A nanobody against the DUF4352 domain-containing protein from Traorella

A loop phenylalanine, set between a proline and an aspartate, was the most distinctive residue at this site on the DUF4352 domain-containing protein from Traorella. Its ring offered a nonpolar surface in a stretch otherwise rich in acidic side chains.

The target sequence was: MDLIKIRKNKTQLHLLCKDHIPNFAMKNEFQTITFSLKINRLEIHEDEYFGYVIEEGGAFLCIDLTIKNLTGEILSFSRSDFLISYDRDGPFDAEEYFGADNQFNDLLVIQPFESVNGKYVYTISKSAKKIAFKYYESYDDQHMKEYRLRYVISQ

The starting nanobody was: QVQLQESGGGLVQAGGSLRLSCAASRSTGIIIRMNWYRQPPGMQRELVATITNDDIPAYADSVKGRFTISRDRARNTVYLQMNSLKPEDTGVYYCNAGTFDPRSRSVSHYWGQGTQVTVSS

Modelled complex:
Amino acid sequence: MDLIKIRKNKTQLHLLCKDHIPNFAMKNEFQTITFSLKINRLEIHEDEYFGYVIEEGGAFLCIDLTIKNLTGEILSFSRSDFLISYDRDGPFDAEEYFGADNQFNDLLVIQPFESVNGKYVYTISKSAKKIAFKYYESYDDQHMKEYRLRYVISQ
Amino acid sequence: QVQLQESGGGLVQAGGSLRLSCAASRSTGIIIRMNWYRQPPGMQRELVATITNDDIPAYADSVKGRFTISRDRARNTVYLQMNSLKPEDTGVYYCNAGTFDPRSRSVSHYWGQGTQVTVSS
Repeated sequence: MDLIKIRKNKTQLHLLCKDHIPNFAMKNEFQTITFSLKINRLEIHEDEYFGYVIEEGGAFLCIDLTIKNLTGEILSFSRSDFLISYDRDGPFDAEEYFGADNQFNDLLVIQPFESVNGKYVYTISKSAKKIAFKYYESYDDQHMKEYRLRYVISQ
Repeated sequence: QVQLQESGGGLVQAGGSLRLSCAASRSTGIIIRMNWYRQPPGMQRELVATITNDDIPAYADSVKGRFTISRDRARNTVYLQMNSLKPEDTGVYYCNAGTFDPRSRSVSHYWGQGTQVTVSS
């Protein structure tokens, strides 16, 4: 399984992609019936972030992403629509809006055919090594599709 | 689908302590985090402390070192220990729970009714 590796650098992770294999799609984005989503970068903030302090052993994971509405209808998302898991823990939704730079509001509204860029913030263990970003698309009460992007944090 | 009941609020002198409790009813969803918010008089609600299902706490900087969030999984209860209280800590404190429903694969948030904390000079 090819995973997108990210390198930790103090307060920032850089997306490292495996792109030496021809015809492999980069695994930093997915497309549903109604929207596309691309993760631009992941950042780790240990200790504090925009007025919030996390205890030893924890960190804030900031996910910078772009969402494009592929339809002629208004789309909206809750911060609770985009979930993470790490190292078998989860799922967890994003932190409520608290004023961090470029952080999405709790309700995100995207006009037809438009793109938005912003961040969701999550709390994770400082020792987390594998992160899964998940979205569930429901077709009806009995059928849904999971979209998943996976990252491995290395030093 | 979870009911939250706060208790432990009251009137206390500056420098004093209070311990808030929030008992959660059992639900079909999985509680993935518990939060404490407060609403000071005439101001907007603000997050005070959060604890995820992996027991990692985070705090607003204004309460760092004075407040401690913890939980008792057996009693399905979360606590906020508030020490060295200041008049600016006065407000209504709300418990909030995020729950994951494995059937719908969605997260919902539920609120308690709040408990008053008043810190006098």

Residues are numbered sequentially along each chain, without an antibody numbering scheme. Every structure and every verdict on binding here came from prediction, and none from measurement.

In the starting model, that phenylalanine, target F92, met binder I32 and T52. The nanobody's first binding loop, CDR1, faced the acidic stretch, CDR2 ran alongside target residues 53 to 55, and CDR3 reached target R79, L83 and Y136. Each candidate was made from the running best, initially this design, and compared with it.

The first candidate combined I32V and R33I in CDR1 with N53G in CDR2, and the predicted outcome for engagement of the target was a large loss. Binder R33 had formed salt bridges with target D93 and E95, while I32 rested against target F92 and N53 grazed it. The variant could not be placed reliably, and no single change could be blamed.

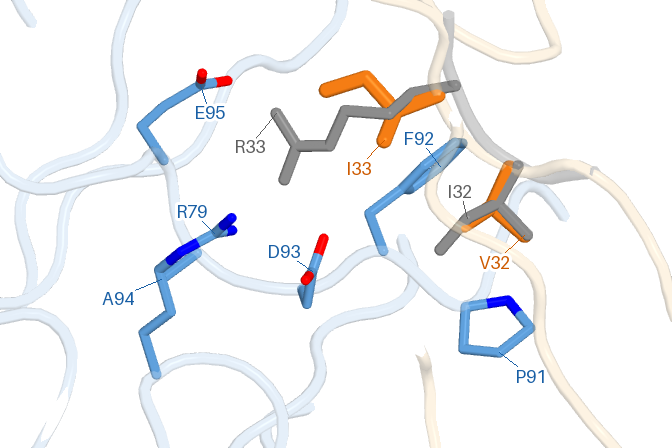
R33I and I32V are laid onto the earlier pose near target R79, F92, D93 and E95, with old side chains gray, new ones orange and target residues blue. In every panel, a dashed line is a polar contact in that particular model; only those that persist from model to model count as bonds in the text.

I32F alone seemed to hurt predicted binding badly. The new ring still met target F92 and also reached D93, while binder T52 lost touch with target T123. The extra bulk may have shifted the fit, but these modest differences did not explain so large a loss.

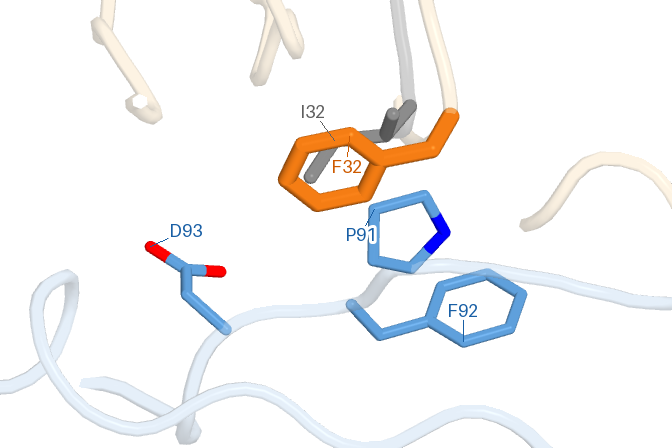
I32F is shown beside target P91, F92 and D93.

With R33Y, I56V and S104V together, modelled binding dropped steeply. No dependable pose emerged. Tyrosine lacked the charge that had paired binder R33 with the target's acids, and valine shortened a CDR2 side chain that had lain against target I54, G58 and S125. Binder S104, in CDR3, had only brushed target M144. The effects could not be separated.

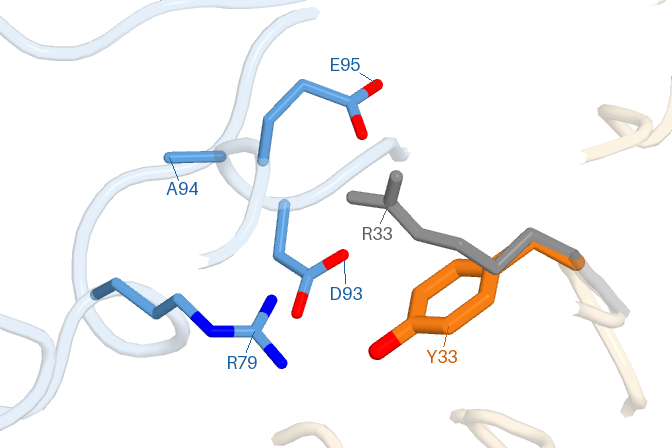
R33Y is laid onto the earlier pose near target R79, D93, A94 and E95.

In the H109K variant, predicted recognition of the target was far poorer than in the running best. This CDR3 histidine had hydrogen-bonded to target R79 and D93. Lysine made a salt bridge with D93 and a hydrogen bond to target S80, but brought its positive charge close to R79. Binder I32, I56 and A60 also lost contacts. Repulsion and a disturbed fit may have outweighed the new bonds.

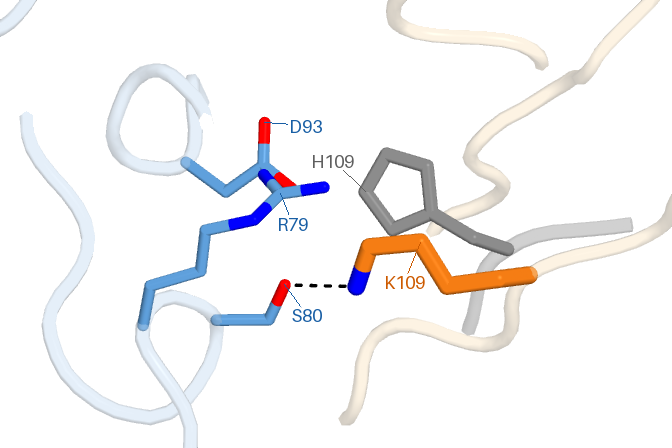
H109K is shown with target R79, S80 and D93.

The computed outcome of I56T, in CDR2, was a large loss of engagement. Isoleucine had nestled among target I54, G58 and S125, whereas the threonine variant had no trustworthy placement. Both side chains branch near the backbone, so the missing quality was probably isoleucine's length or its fully nonpolar surface.

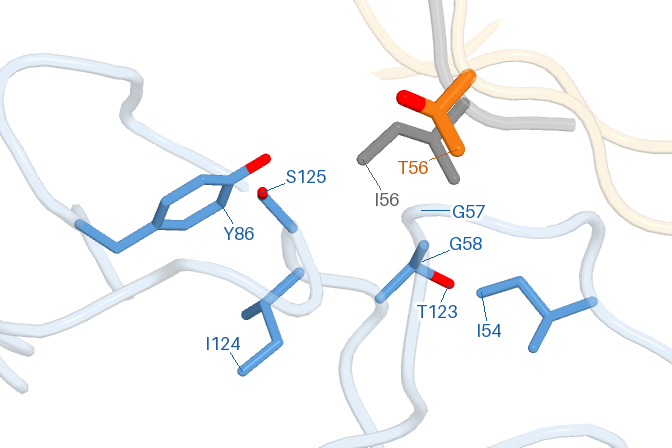
I56T is laid onto the earlier pose among target residues including I54, G58, I124 and S125.

R33G appeared to do severe harm to predicted binding. Glycine removed the side chain that had bridged to target D93 and E95, and no convincing complex was found. As a lone change, it showed that position 33 mattered in the model, most likely through charge pairing, although glycine may also have loosened CDR1.

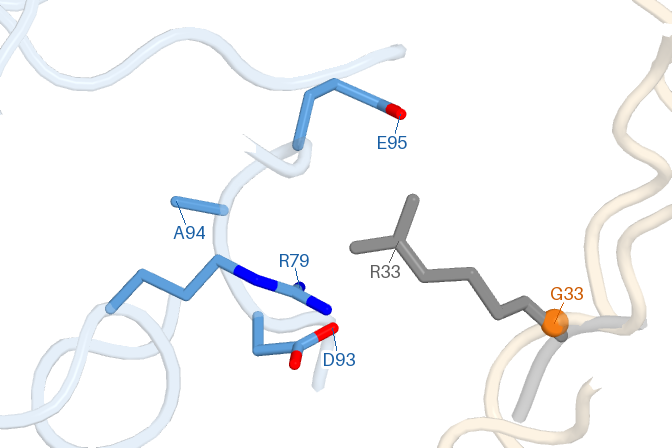
R33G is laid onto the earlier pose beside target R79, D93, A94 and E95.

Given I32T, Y59H and H109F, one change in each binding loop, expected binding fell sharply. Threonine put a polar group where binder I32 had met target F92, and phenylalanine could not supply the hydrogen bonds of binder H109. Binder Y59 had leaned on target E55 and shared a backbone hydrogen bond with target V53. The new pose was too uncertain to show what survived.

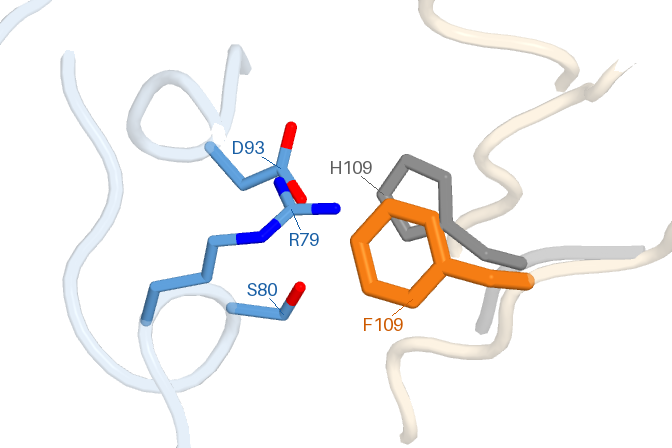
H109F is laid onto the earlier pose near target R79, S80 and D93.

With F100V in CDR3, modelled recognition was much poorer than in the running best, still the starting design. The phenylalanine ring had covered target L83 and P91, and the variant found no reliable position. Valine is also hydrophobic, but was presumably too short to span that patch.

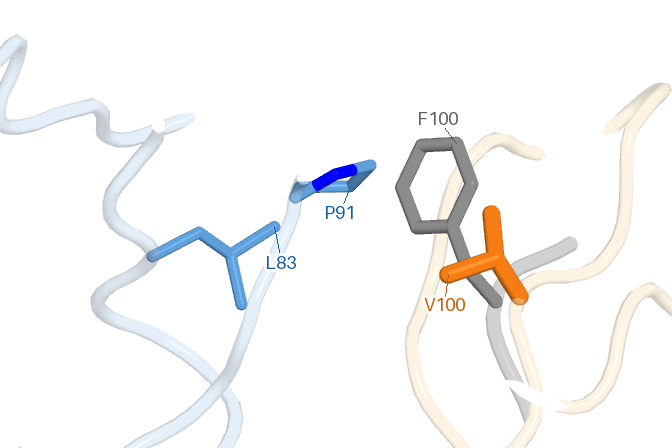
F100V is laid onto the earlier pose beside target L83 and P91.

For F100W, the predicted outcome was an improvement in engagement. Tryptophan kept the contacts with target L83 and P91 and extended to Y136, suggesting that its larger ring system covered the patch more fully. Elsewhere, binder I56 gained target G57 and binder V107 lost target S80. This candidate became the running best.

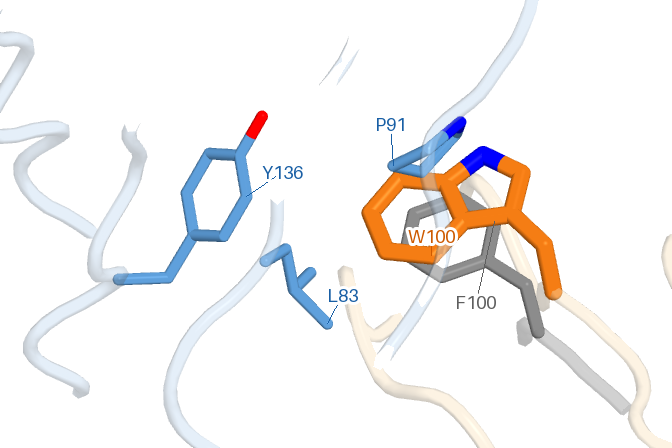
F100W is shown with target L83, P91 and Y136.

W100T seemed to hurt modelled binding greatly. The ring that had spanned target L83, P91 and Y136 gave way to a small polar side chain, and the complex could no longer be modelled with confidence. Like valine, threonine probably lacked the reach. Tryptophan stayed.

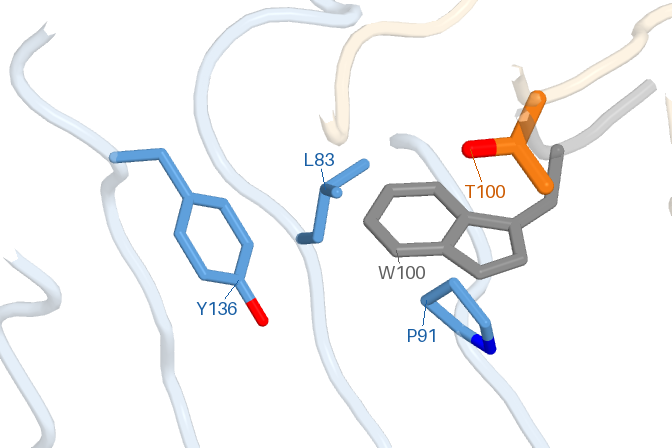
W100T is shown against target L83, P91 and Y136.

Given A58V in CDR2, predicted binding rose. Alanine had touched target I54 and F60, and valine kept both while adding target Y52. Binder V107 also regained target S80. The added methyl groups plausibly filled spare room among these hydrophobic strand residues. A58V was carried forward with F100W.

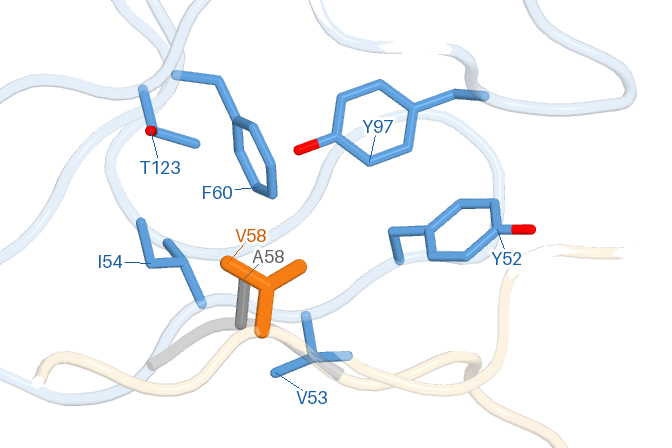
A58V is shown among target residues including Y52, I54, F60 and Y97.

In the variant with V58H, V107R and H109W, computed recognition was far below that of the running best. No credible pose was obtained. Histidine brought a larger, polar ring to the hydrophobic spot that binder V58 had filled. Arginine replaced a compact CDR3 valine lying against target S80, L83 and D93, and tryptophan replaced the histidine bonded to target R79 and D93. Any of them could have crowded the interface.

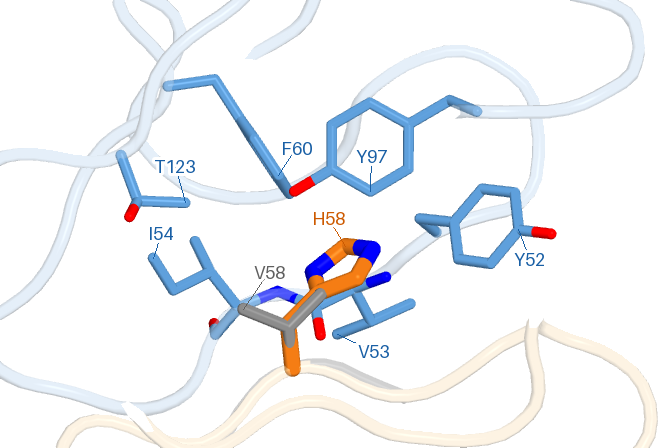
V58H is laid onto the earlier pose near target Y52, I54, F60 and Y97.

The modelled result of N53S, D54V and P57K, all in CDR2, was better engagement. Binder N53 had by then settled against target F92, which serine only skimmed. Binder D54 had hydrogen-bonded to target Y86 but sat near the like charge of target D89, and valine traded that bond for an uncharged contact with D89. Lysine kept proline's contact and backbone hydrogen bond with target E55, while binder I56 exchanged target G58 for I124. Less negative charge facing an acidic surface was a plausible reason, though no change was isolated. All three entered the running best.

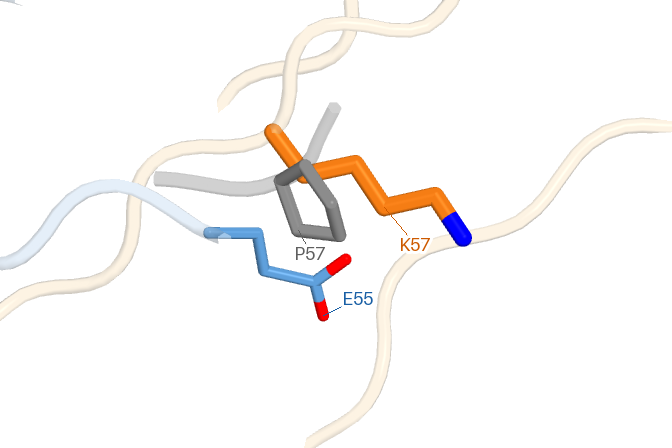
P57K is shown next to target E55.

Y59I seemed to matter little for predicted binding. Isoleucine lost the tyrosine's contact with target E55 but kept the backbone hydrogen bond to target V53, a residue that binder D61 now also touched. A main-chain bond can survive a side-chain swap, which may explain the tolerance. The change was not kept.

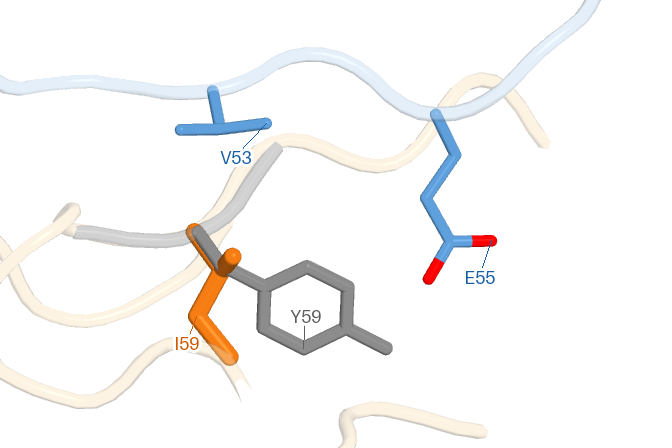
Y59I is shown with target V53 and E55.

With V54A, expected binding stayed about level. Alanine still touched target D89. Binder Y37, T52 and I56 picked up contacts, while R33 lost its hydrogen bond to the backbone of target A94 and its close fit against E95. Valine's extra bulk was apparently dispensable, though it remained in the running best.

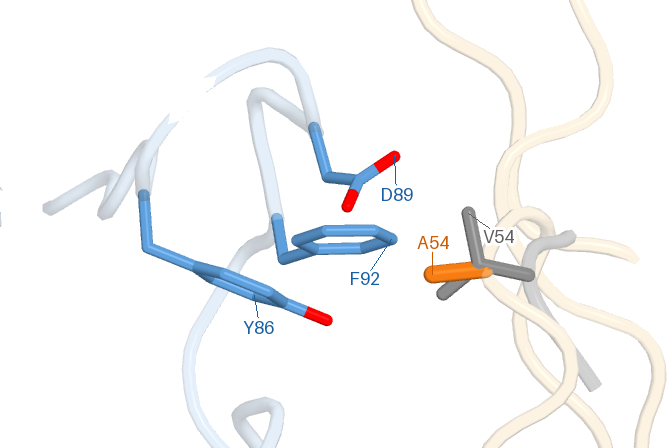
V54A is shown near target Y86, D89 and F92.

In the Y59K variant, predicted recognition was roughly equal to that of the running best. Lysine formed a salt bridge with target E55, the backbone bond to target V53 persisted, and binder D61 again touched V53. A salt bridge often gains little once the cost of pulling its charges from water is paid, as may have happened here. Tyrosine was retained.

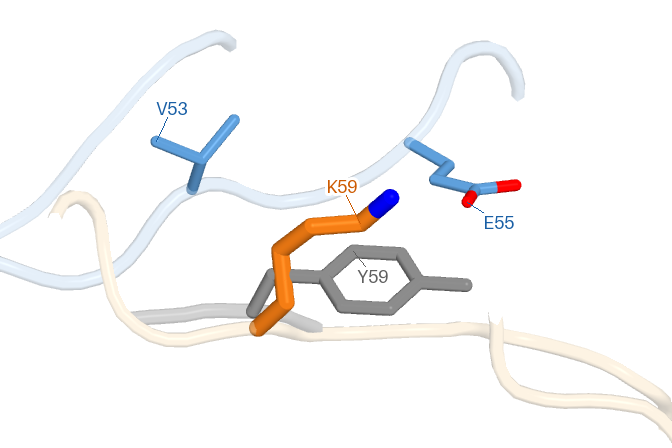
Y59K is shown beside target V53 and E55.

The computed outcome of S53N, R105G and V107P was a loss of engagement. The restored asparagine, like serine, hardly reached target F92. In CDR3, glycine gave up most of the arginine's contact with target Y136 and M144, and proline kept target S80 but lost D93. Thinner CDR3 coverage may have outweighed contacts gained by binder Y37, T52 and I56, though the changes were not tested apart.

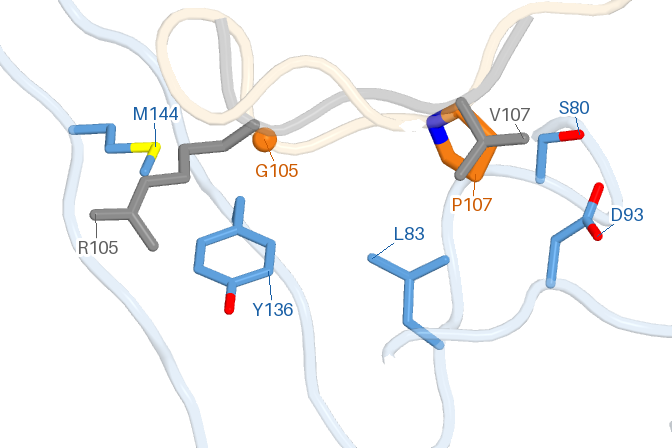
V107P and R105G are shown with target S80, L83, D93, Y136 and M144.

Together, S53D, W100E and R105Y seemed to hurt predicted binding. Aspartate lay against target F92, and tyrosine preserved the arginine's contacts with target Y136 and M144. Glutamate still reached target P91 but lost L83 and Y136. That lost coverage was a likely cause, given the earlier changes at binder position 100. The setback was smaller than with threonine, perhaps because glutamate is longer or the accompanying changes compensated.

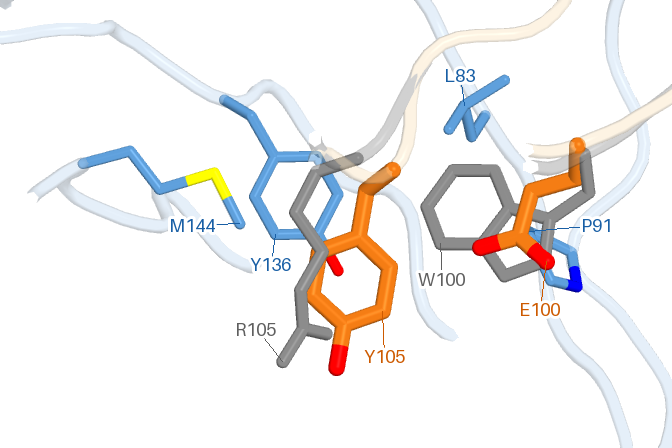
R105Y and W100E are shown with target L83, P91, Y136 and M144.

The best design overall was the thirteenth candidate, carrying N53S, D54V, P57K, A58V and F100W. Its interface was modelled with confidence, and its predicted binding was far better than that of the start.

Its sequence was: QVQLQESGGGLVQAGGSLRLSCAASRSTGIIIRMNWYRQPPGMQRELVATITSVDIKVYADSVKGRFTISRDRARNTVYLQMNSLKPEDTGVYYCNAGTWDPRSRSVSHYWGQGTQVTVSS

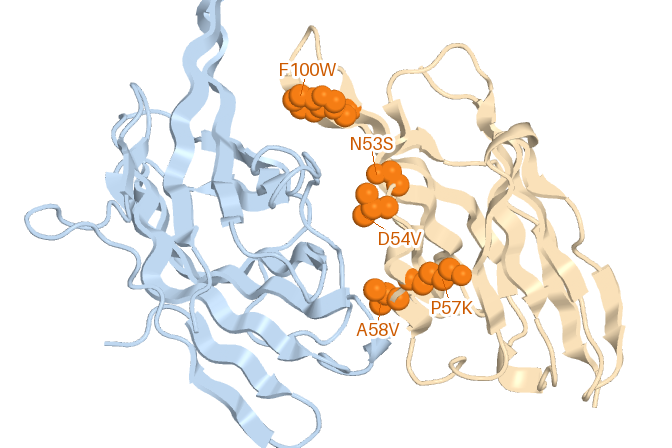
The whole final complex is shown with the target pale blue, the binder pale orange and the side chains that differ from the start as orange spheres.

The predictions favored a binder that met this target's acidic loop with well-placed polar groups and its hydrophobic patches with side chains of matching size. On the polar side, that meant arginine at binder position 33 for target D93 and E95, and histidine at 109 for a hydrogen bond to D93. On the nonpolar side, it meant tryptophan at 100 across target L83, P91 and Y136, isoleucine at 56 against target I54, and valine at 58 among target Y52, I54 and F60.

Binder positions 57 and 59 held the target through backbone hydrogen bonds, and 59 accepted tyrosine, isoleucine or lysine. Uncharged valine and alanine served about equally at binder position 54, beside target D89, although the benefit of removing aspartate was seen only in combination. The predictions disfavored losing the arginine at binder position 33, a small side chain at 100, threonine at 56, a bulky phenylalanine at 32, and a lysine at 109 that brought positive charge next to target R79.